Minibinder design against an iron-sulfur cluster biosynthesis family protein

The site on this target, an iron-sulfur cluster biosynthesis family protein from Lactobacillaceae, sets nonpolar side chains beside loops rich in aspartates and hydroxyl groups. A binder has to cover the greasy surface without leaving those polar groups short of partners. All structures here were computed, not measured, and each effect reflects how a prediction model scored the interface.

Target: MDIKITFDSEAAEILKNKKAANEAILLDLDDGVGMFSKVGQCSLDTSFRILLVEKDIDFKSDYSVEIDSNIDPIYIKASSDYIFTENITFRVRPNSQTLQMSSSAGLIDGTVNVEHIKKEEV

Starting 67-residue minibinder: EAVFMELIFERFQESRDPEELFRLGRLFFRRYLRYLRQHPNSPESRRALRRFRRWLYYIMRRLRALQ

In silico complex, binder last:
């Protein structure tokens, strides 16, 4: 089933203000799979994150599934594809820069932060 | 938030991959702890918590059988 992710006007503006032209958008659930996983660090809540990643980083080896959106394509890991059974809407959490992720079934994650991923240096 | 836990559990019931099952179980448990912390004691949260505890029991039993 084809799924679309829609950012409302406020959420889209936040992403447009934060995203550089040379960055791609990843929607990340840290389930222990992939290059950006933080599993094994201090116990943190497992929330979805929107990751802004430079396009020259080879993120598609892990984030191999592309989902259509009203701004840029969104990349997810195959290991999290079961979450995307219905169209997804992002709205801005009141009085914050934090996003809320929902489907027609209800709220999926009320605290989705936008983060930049820096290239690692050796 | 209950929607997320429902999606995890549904995938857990469908999966036959031991590595995925352990990942889903870990994720479900962490989201369960988050739900406890974020939802005060109310009739609605008590019903949801009873359901989640039954699902957690199922998950733990199935994961134990994989060892």
């Amino acid at each position: 089933m084809d799924i679309k992710i829609t950012f409302d006007s406020e959420a889209a503006e936040i992403l447009k203000n934060k995203k550089a032209a040379n960055e791609a958008i990843l929607l990340d659930l840290d389930d222990g799979v992939g290059m950006f996983s933080k599993v094994g660090q201090c116990s943190l809540d497992t929330s979805f994150r929107i990751l802004l990643v430079e396009k020259d980083i080879d993120f598609k080896s892990d984030y191999s599934v592309e989902i259509d959106s009203n701004i840029d394509p969104i990349y997810i890991k195959a290991s999290s594809d079961y979450i995307f059974t219905e169209n997804i809407t992002f709205r801005v959490r009141p009085n914050s820069q934090t996003l809320q992720m929902s489907s027609s079934a209800g709220l999926i994650d009320g605290t989705v932060n936008v983060e930049h991923i820096k290239k690692e240096e050796v | 938030e209950a929607v997320f836990m429902e999606l995890i559990f549904e995938r857990f019931q469908e999966s036959r991959d031991p590595e995925e099952l352990f990942r889903l179980g870990r994720l479900f448990f962490r989201r369960y702890l988050r739900y406890l912390r974020q939802h005060p004691n109310s009739p609605e949260s008590r019903r949801a918590l009873r359901r989640f505890r039954r699902w957690l029991y199922y998950i733990m039993r199935r994961l134990r059988a994989l060892q």

The starting design, which served as the first lead, met the target with helices 1 and 2. Replacements always refer to the binder.

Mutant 1. R23N, R26Y, R31A and R37K together were predicted to destabilize the complex severely. In the current lead, Arg23 lay against target Val33, Arg26 hydrogen-bonded to the backbone of target Asp31, and Arg31 engaged the target's Thr46 backbone and Asp109 carboxylate. Arg37 had no steady partner. The mutant had no reliable placement, and no single replacement could be blamed.

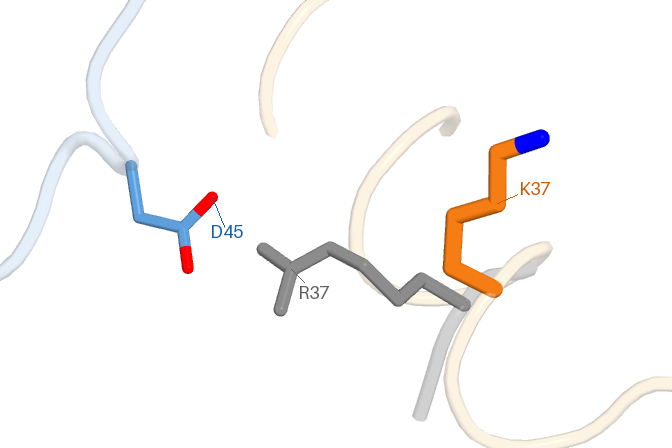
R37K near target Asp45, overlaid on the earlier pose, with the old side chain gray, the new one orange and target residues blue. Dashes in these pictures mark polar contacts in a single prediction; the text goes by what most predictions agree on, which may be fewer bonds.

Mutant 2. L27R ranked far worse. Leu27, on helix 2, had packed against target Leu29 and Thr46, and with arginine the model could not settle on a docked arrangement. A long, charged side chain probably could not shed its water to occupy this largely nonpolar spot.

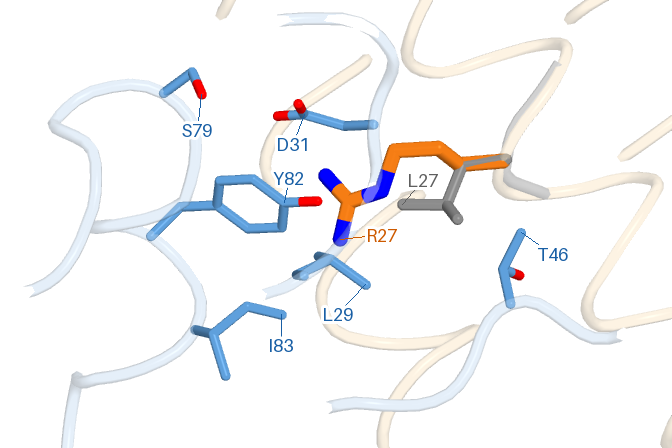
L27R overlaid on the earlier pose, with target Leu29, Asp31 and Thr46.

Mutant 3. E1N, P18R, R31N and R34K left the ranking about level, and the current lead stayed. Glu1 had hydrogen-bonded to the backbone of target Leu107 and Gly110 but lay near the like charge of Asp109. Arg31 and Arg34 had both paired with that aspartate. Asn1, Asn31 and Lys34 only grazed the target, and position 18 remained without a partner. Relief of the repulsion may have offset the lost bonds.

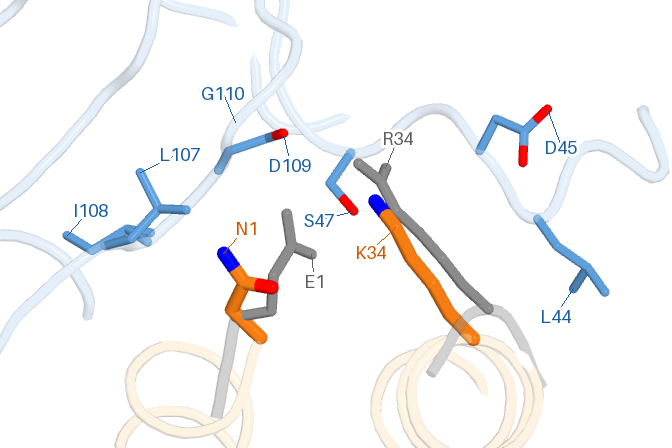
R34K and E1N with target Leu44, Asp45, Leu107 and Asp109.

Mutant 4. F4L was predicted to stabilize the complex greatly and became the current lead. Leu4, on helix 1, touched the same target residues as Phe4 had (Leu29, Phe48, Ile83 and Ile108), while binder Glu1 gained packing against target Asp109. These contacts hardly explained so large a gain. Possibly the smaller, more flexible leucine fitted the hydrophobic patch better than a rigid ring.

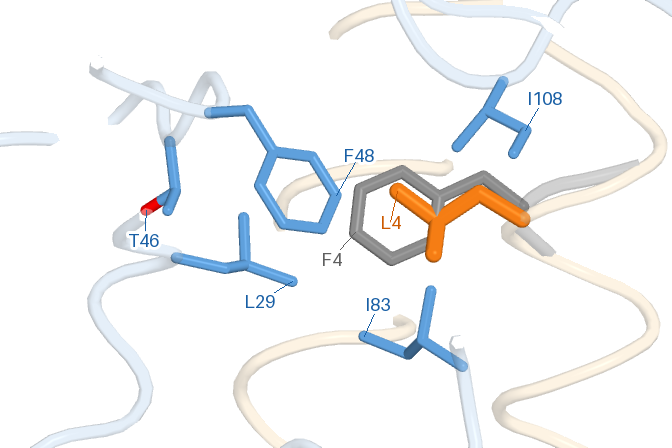
F4L among target Leu29, Phe48, Ile83 and Ile108.

Mutant 5. The combination of L7F, L24F, L27H and R31E was far inferior by the score, with no dependable pose. Leu7, Leu24 and Leu27 had rested on target Ile83, Tyr82 and the Leu29 area, respectively. Rings may have crowded these places, and Glu31 put a negative charge where arginine had paired with target Asp109. The effects could not be separated.

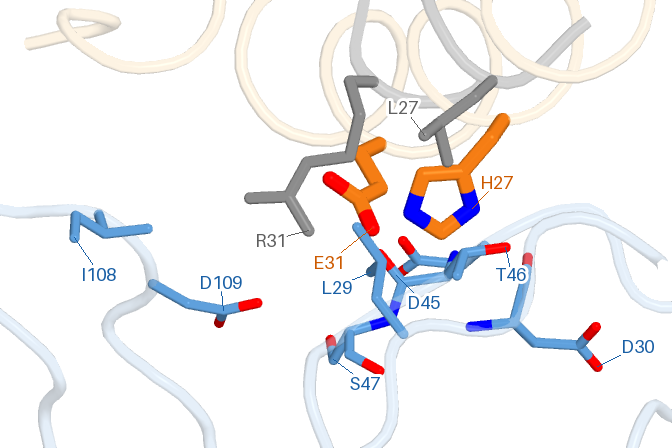
R31E and L27H overlaid on the earlier pose, with target Leu29, Thr46 and Asp109.

Mutant 6. With E1R, L7R, R11Y and R23A, the design ranked much worse and could not be docked with confidence. Arg1 might have complemented target Asp109, but Arg7 brought charge to a nonpolar contact with target Ile83. The arginines that had lain on target Tyr82 and Val33 were also gone, leaving several possible causes.

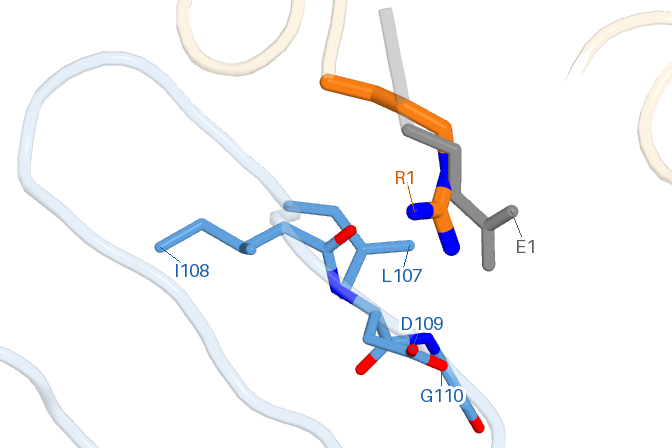
E1R overlaid on the earlier pose, beside target Leu107, Ile108, Asp109 and Gly110.

Mutant 7. E1H, R30K, R31N and R34K were superior by the score, and all were carried forward in the current lead. His1 gave up the contacts of Glu1, along with its unfavorable charge near target Asp109. Arg30 had bonded to the backbone of target Ser43; Lys30 instead formed a salt bridge with target Asp30 and bonded to the Asp30 and Thr46 backbones, still resting on Leu44. Asn31 traded the old Thr46 and Asp109 interactions for a hydrogen bond to target Ser47. Lys34 kept the links to target Ser47 and Asp109, and met Asp45 through packing and a backbone bond instead of a salt bridge.

Elsewhere, binder Val3 gained target Leu107 and Ile108, Leu27 gained target Asp31, and Leu4 lost target Phe48. The shorter polar side chains may have suited the acidic loops better, though the gain belonged to the set as a whole.

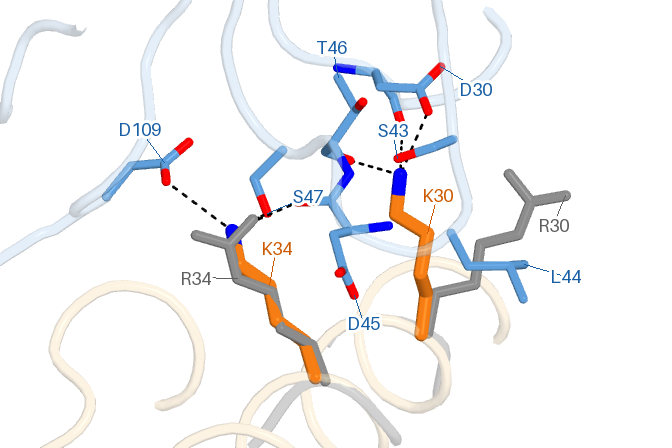
R34K and R30K with target Asp30, Asp45, Thr46, Ser47 and Asp109.

Mutant 8. N31Y was predicted to destabilize the complex markedly. The hydrogen bond from Asn31 to target Ser47 gave way to packing and a backbone bond at target Thr46. Binder Val3 and Leu27 lost their recently gained contacts, although Leu4 regained target Phe48. The stiff ring may have shifted the binder in a way that asparagine and the flexible arginine had not.

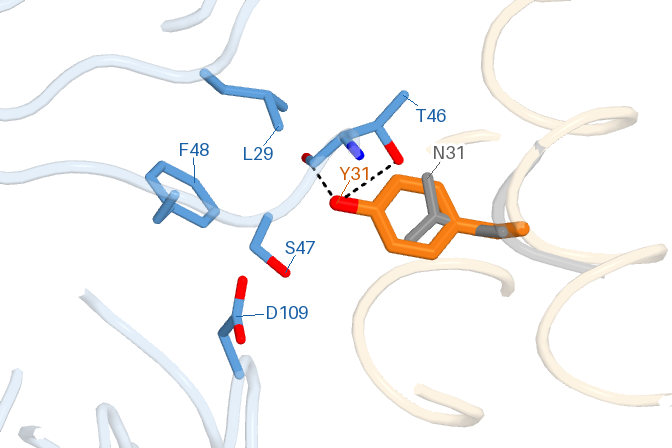
N31Y with target Thr46, Ser47 and Asp109.

Mutant 9. K30R, a return to the original residue, ranked far worse despite preserving the charge. Arg30 packed on target Thr46 but lacked the lysine's salt bridge to target Asp30 and its backbone bonds. Binder Asn31 switched from target Ser47 to Thr46, and Lys34 and Arg37 lost polar links to target Asp45. Lysine's compact ammonium group apparently fitted this network better than a broad guanidinium.

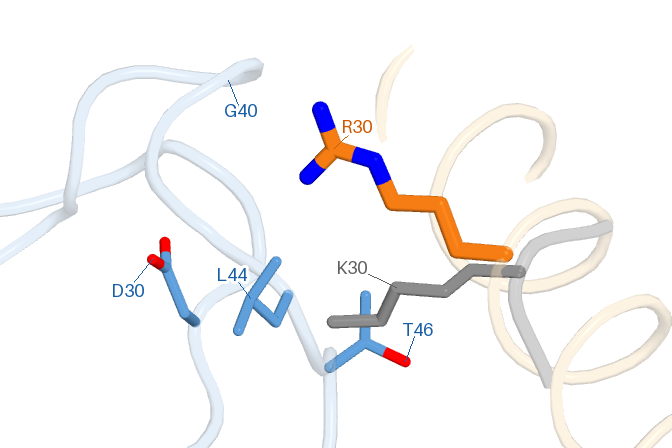
K30R with target Asp30, Leu44 and Thr46.

Mutant 10. R11T proved far inferior by the score and left the binder's position uncertain. Arg11, on helix 1, had lain against target Tyr82. Arginine can cover an aromatic ring with its long chain and flat charged end, whereas threonine was probably too short and is also less favorable in a helix.

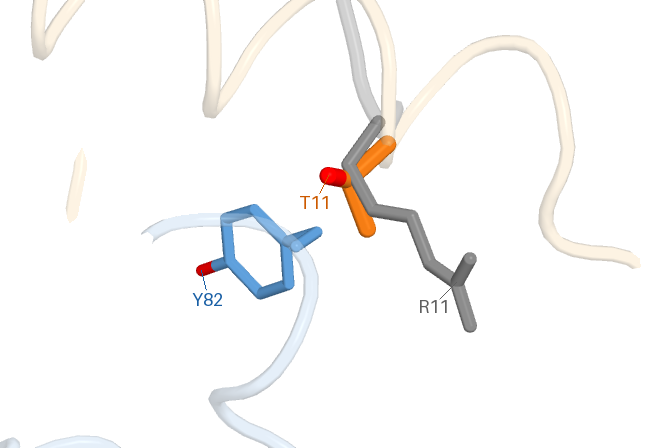
R11T overlaid on the earlier pose, beside target Tyr82.

Mutant 11. K30R, Q38E, P40G and R53A were predicted to destabilize the complex strongly. Positions 38, 40 and 53 had no steady target contact before or after. Arg30 retained a bond to the backbone of target Asp30 but not the salt bridge, and binder Lys34 stopped packing on target Asp45. Given mutant 9, K30R alone could have accounted for the loss.

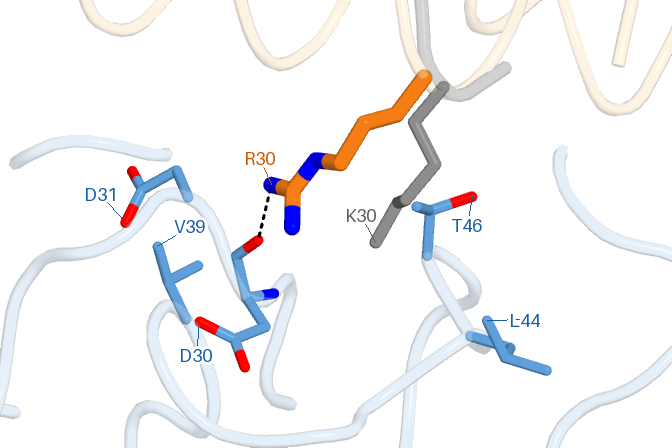
K30R with target Asp30, Asp31, Leu44 and Thr46.

Mutant 12. R23I made no appreciable difference to the score and was not adopted. Isoleucine packed against target Val33, as arginine had. This helix 2 position seemed to need only some hydrocarbon surface, with the charge dispensable.

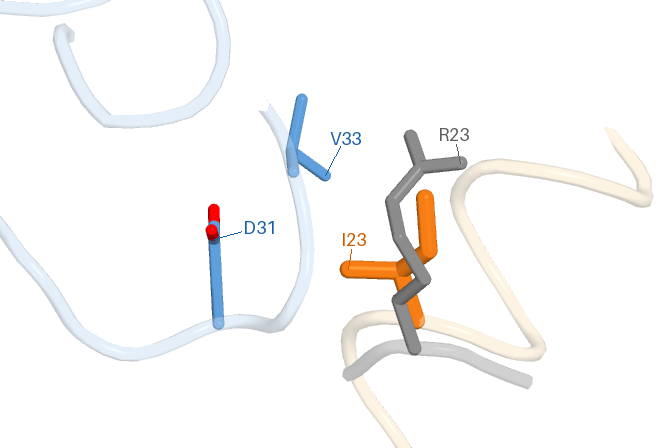
R23I beside target Asp31 and Val33.

Mutant 13. I8W, R23H, L27R and K30W ranked far below the current lead and yielded no trustworthy pose. Ile8 had only brushed target Tyr82, and Arg23 had touched target Val33. Trp30 could not reproduce the lysine's salt bridge to target Asp30, while Arg27, replacing the leucine on target Leu29, had already been very costly alone.

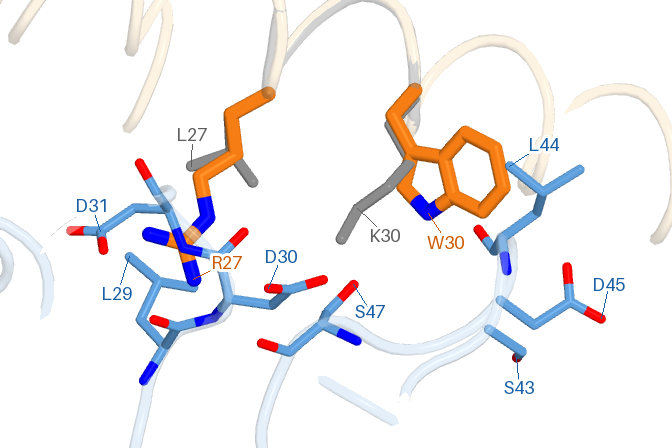
K30W and L27R overlaid on the earlier pose, with target Leu29, Asp30, Asp31 and Leu44.

Mutant 14. L7K, I8T, R11V and K34L were greatly inferior by the score, and the docking was unresolved. The set put a charge where Leu7 had met target Ile83, shortened the side chains facing target Tyr82, and removed the charge that paired with target Asp109. Both helices were altered, so the loss could not be localized.

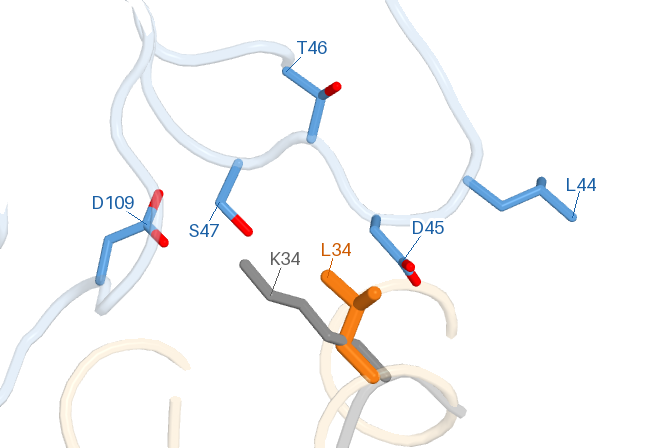
K34L overlaid on the earlier pose, with target Asp45, Ser47 and Asp109.

Mutant 15. For V3H, L7V, R11V and K34L, the model predicted a heavily destabilized complex with no clear binding geometry. Val3 had fitted against the target stretch from Ala105 to Ile108, where histidine would be bulkier and more polar. Valines at 7 and 11 may have fallen short of target Ile83 and Tyr82, and the charge of Lys34 was again missing.

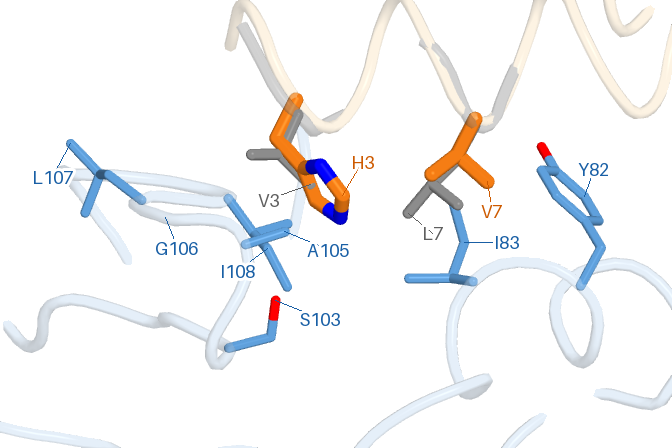
V3H and L7V overlaid on the earlier pose, with target Ile83 and Ala105 through Ile108.

Mutant 16. K34L alone ranked worse. Leucine still packed on target Asp45 but could not make the lysine's hydrogen bonds or its salt bridge to target Asp109, which likely explained the decline. Binder Leu27 also lost target Asp31. The milder drop suggested that the other replacements had contributed in mutants 14 and 15.

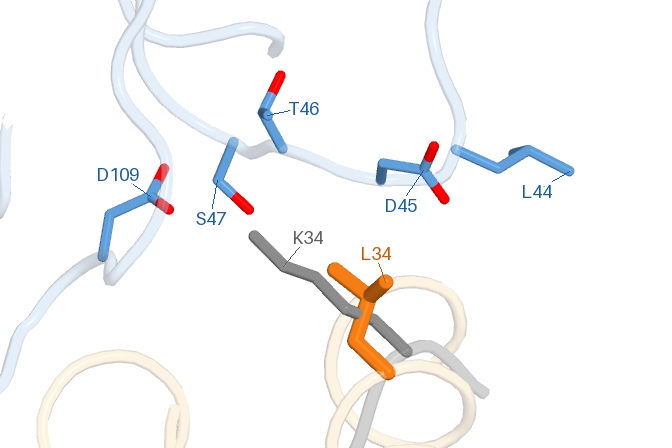
K34L with target Asp45, Ser47 and Asp109.

Mutant 17. V3A, L7V, R23Y and L24F were much inferior by the score, with no convincing placement. Smaller side chains at 3 and 7 presumably left gaps over target Ile108 and Ile83, while rings replaced the residues resting on target Val33 and Tyr82. Which mattered most remained unknown.

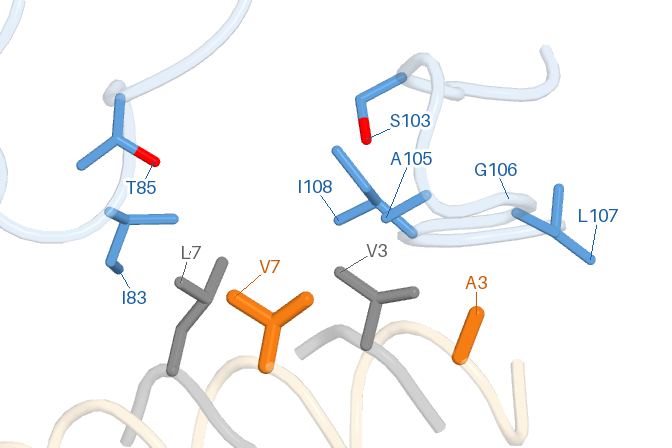
V3A and L7V with target Ile83, Ala105, Leu107 and Ile108.

Mutant 18. L7Q was predicted to destabilize the complex substantially. Glutamine still touched target Ile83 and even added a hydrogen bond to its backbone. That bond probably did not repay the cost of putting an amide where leucine had made a purely nonpolar contact.

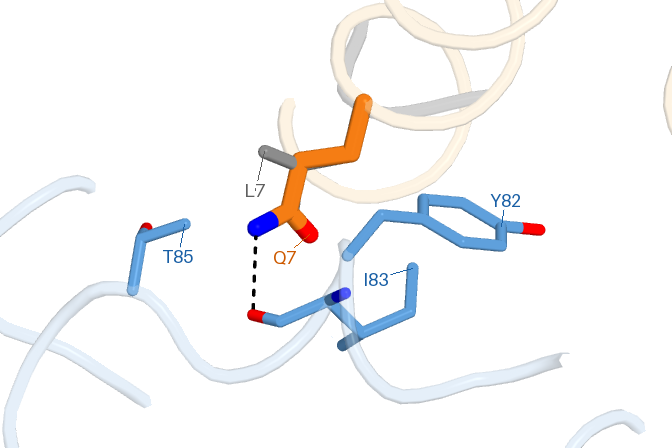
L7Q with target Tyr82, Ile83 and Thr85.

Mutant 7 was the best design overall. It carried E1H, F4L, R30K, R31N and R34K, ranked far better than the start, and had a confidently predicted interface.

Final sequence: HAVLMELIFERFQESRDPEELFRLGRLFFKNYLKYLRQHPNSPESRRALRRFRRWLYYIMRRLRALQ

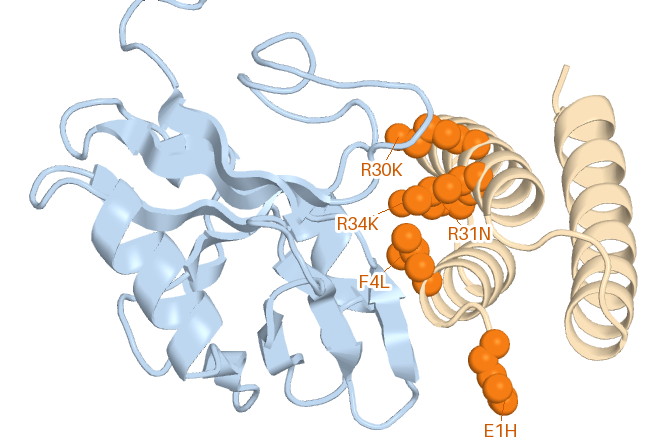
The final complex, with the target pale blue, the binder pale orange and side chains that differ from the start as orange spheres.

On the nonpolar side of the site, the predictions favored aliphatic binder residues of moderate size: Val3 and Leu4 by target Ile108, Leu7 on Ile83, and Leu27 on Leu29. Target Tyr82 was covered by binder Leu24 and the long Arg11, although positions 3 and 24 were never varied alone. Position 23 accepted arginine or isoleucine against target Val33.

At the acidic loops, the predictions favored binder Lys30 for target Asp30, Asn31 for Ser47, and Lys34 for Asp109 and Asp45, with binder Arg37 also pairing with Asp45. They disfavored phenylalanine at 4, glutamine at 7, threonine at 11, arginine at 27 or 30, tyrosine at 31 and leucine at 34. Neither keeping a charge nor adding a hydrogen bond was enough to preserve predicted binding, which appeared to depend on size and polarity both matching the local surface.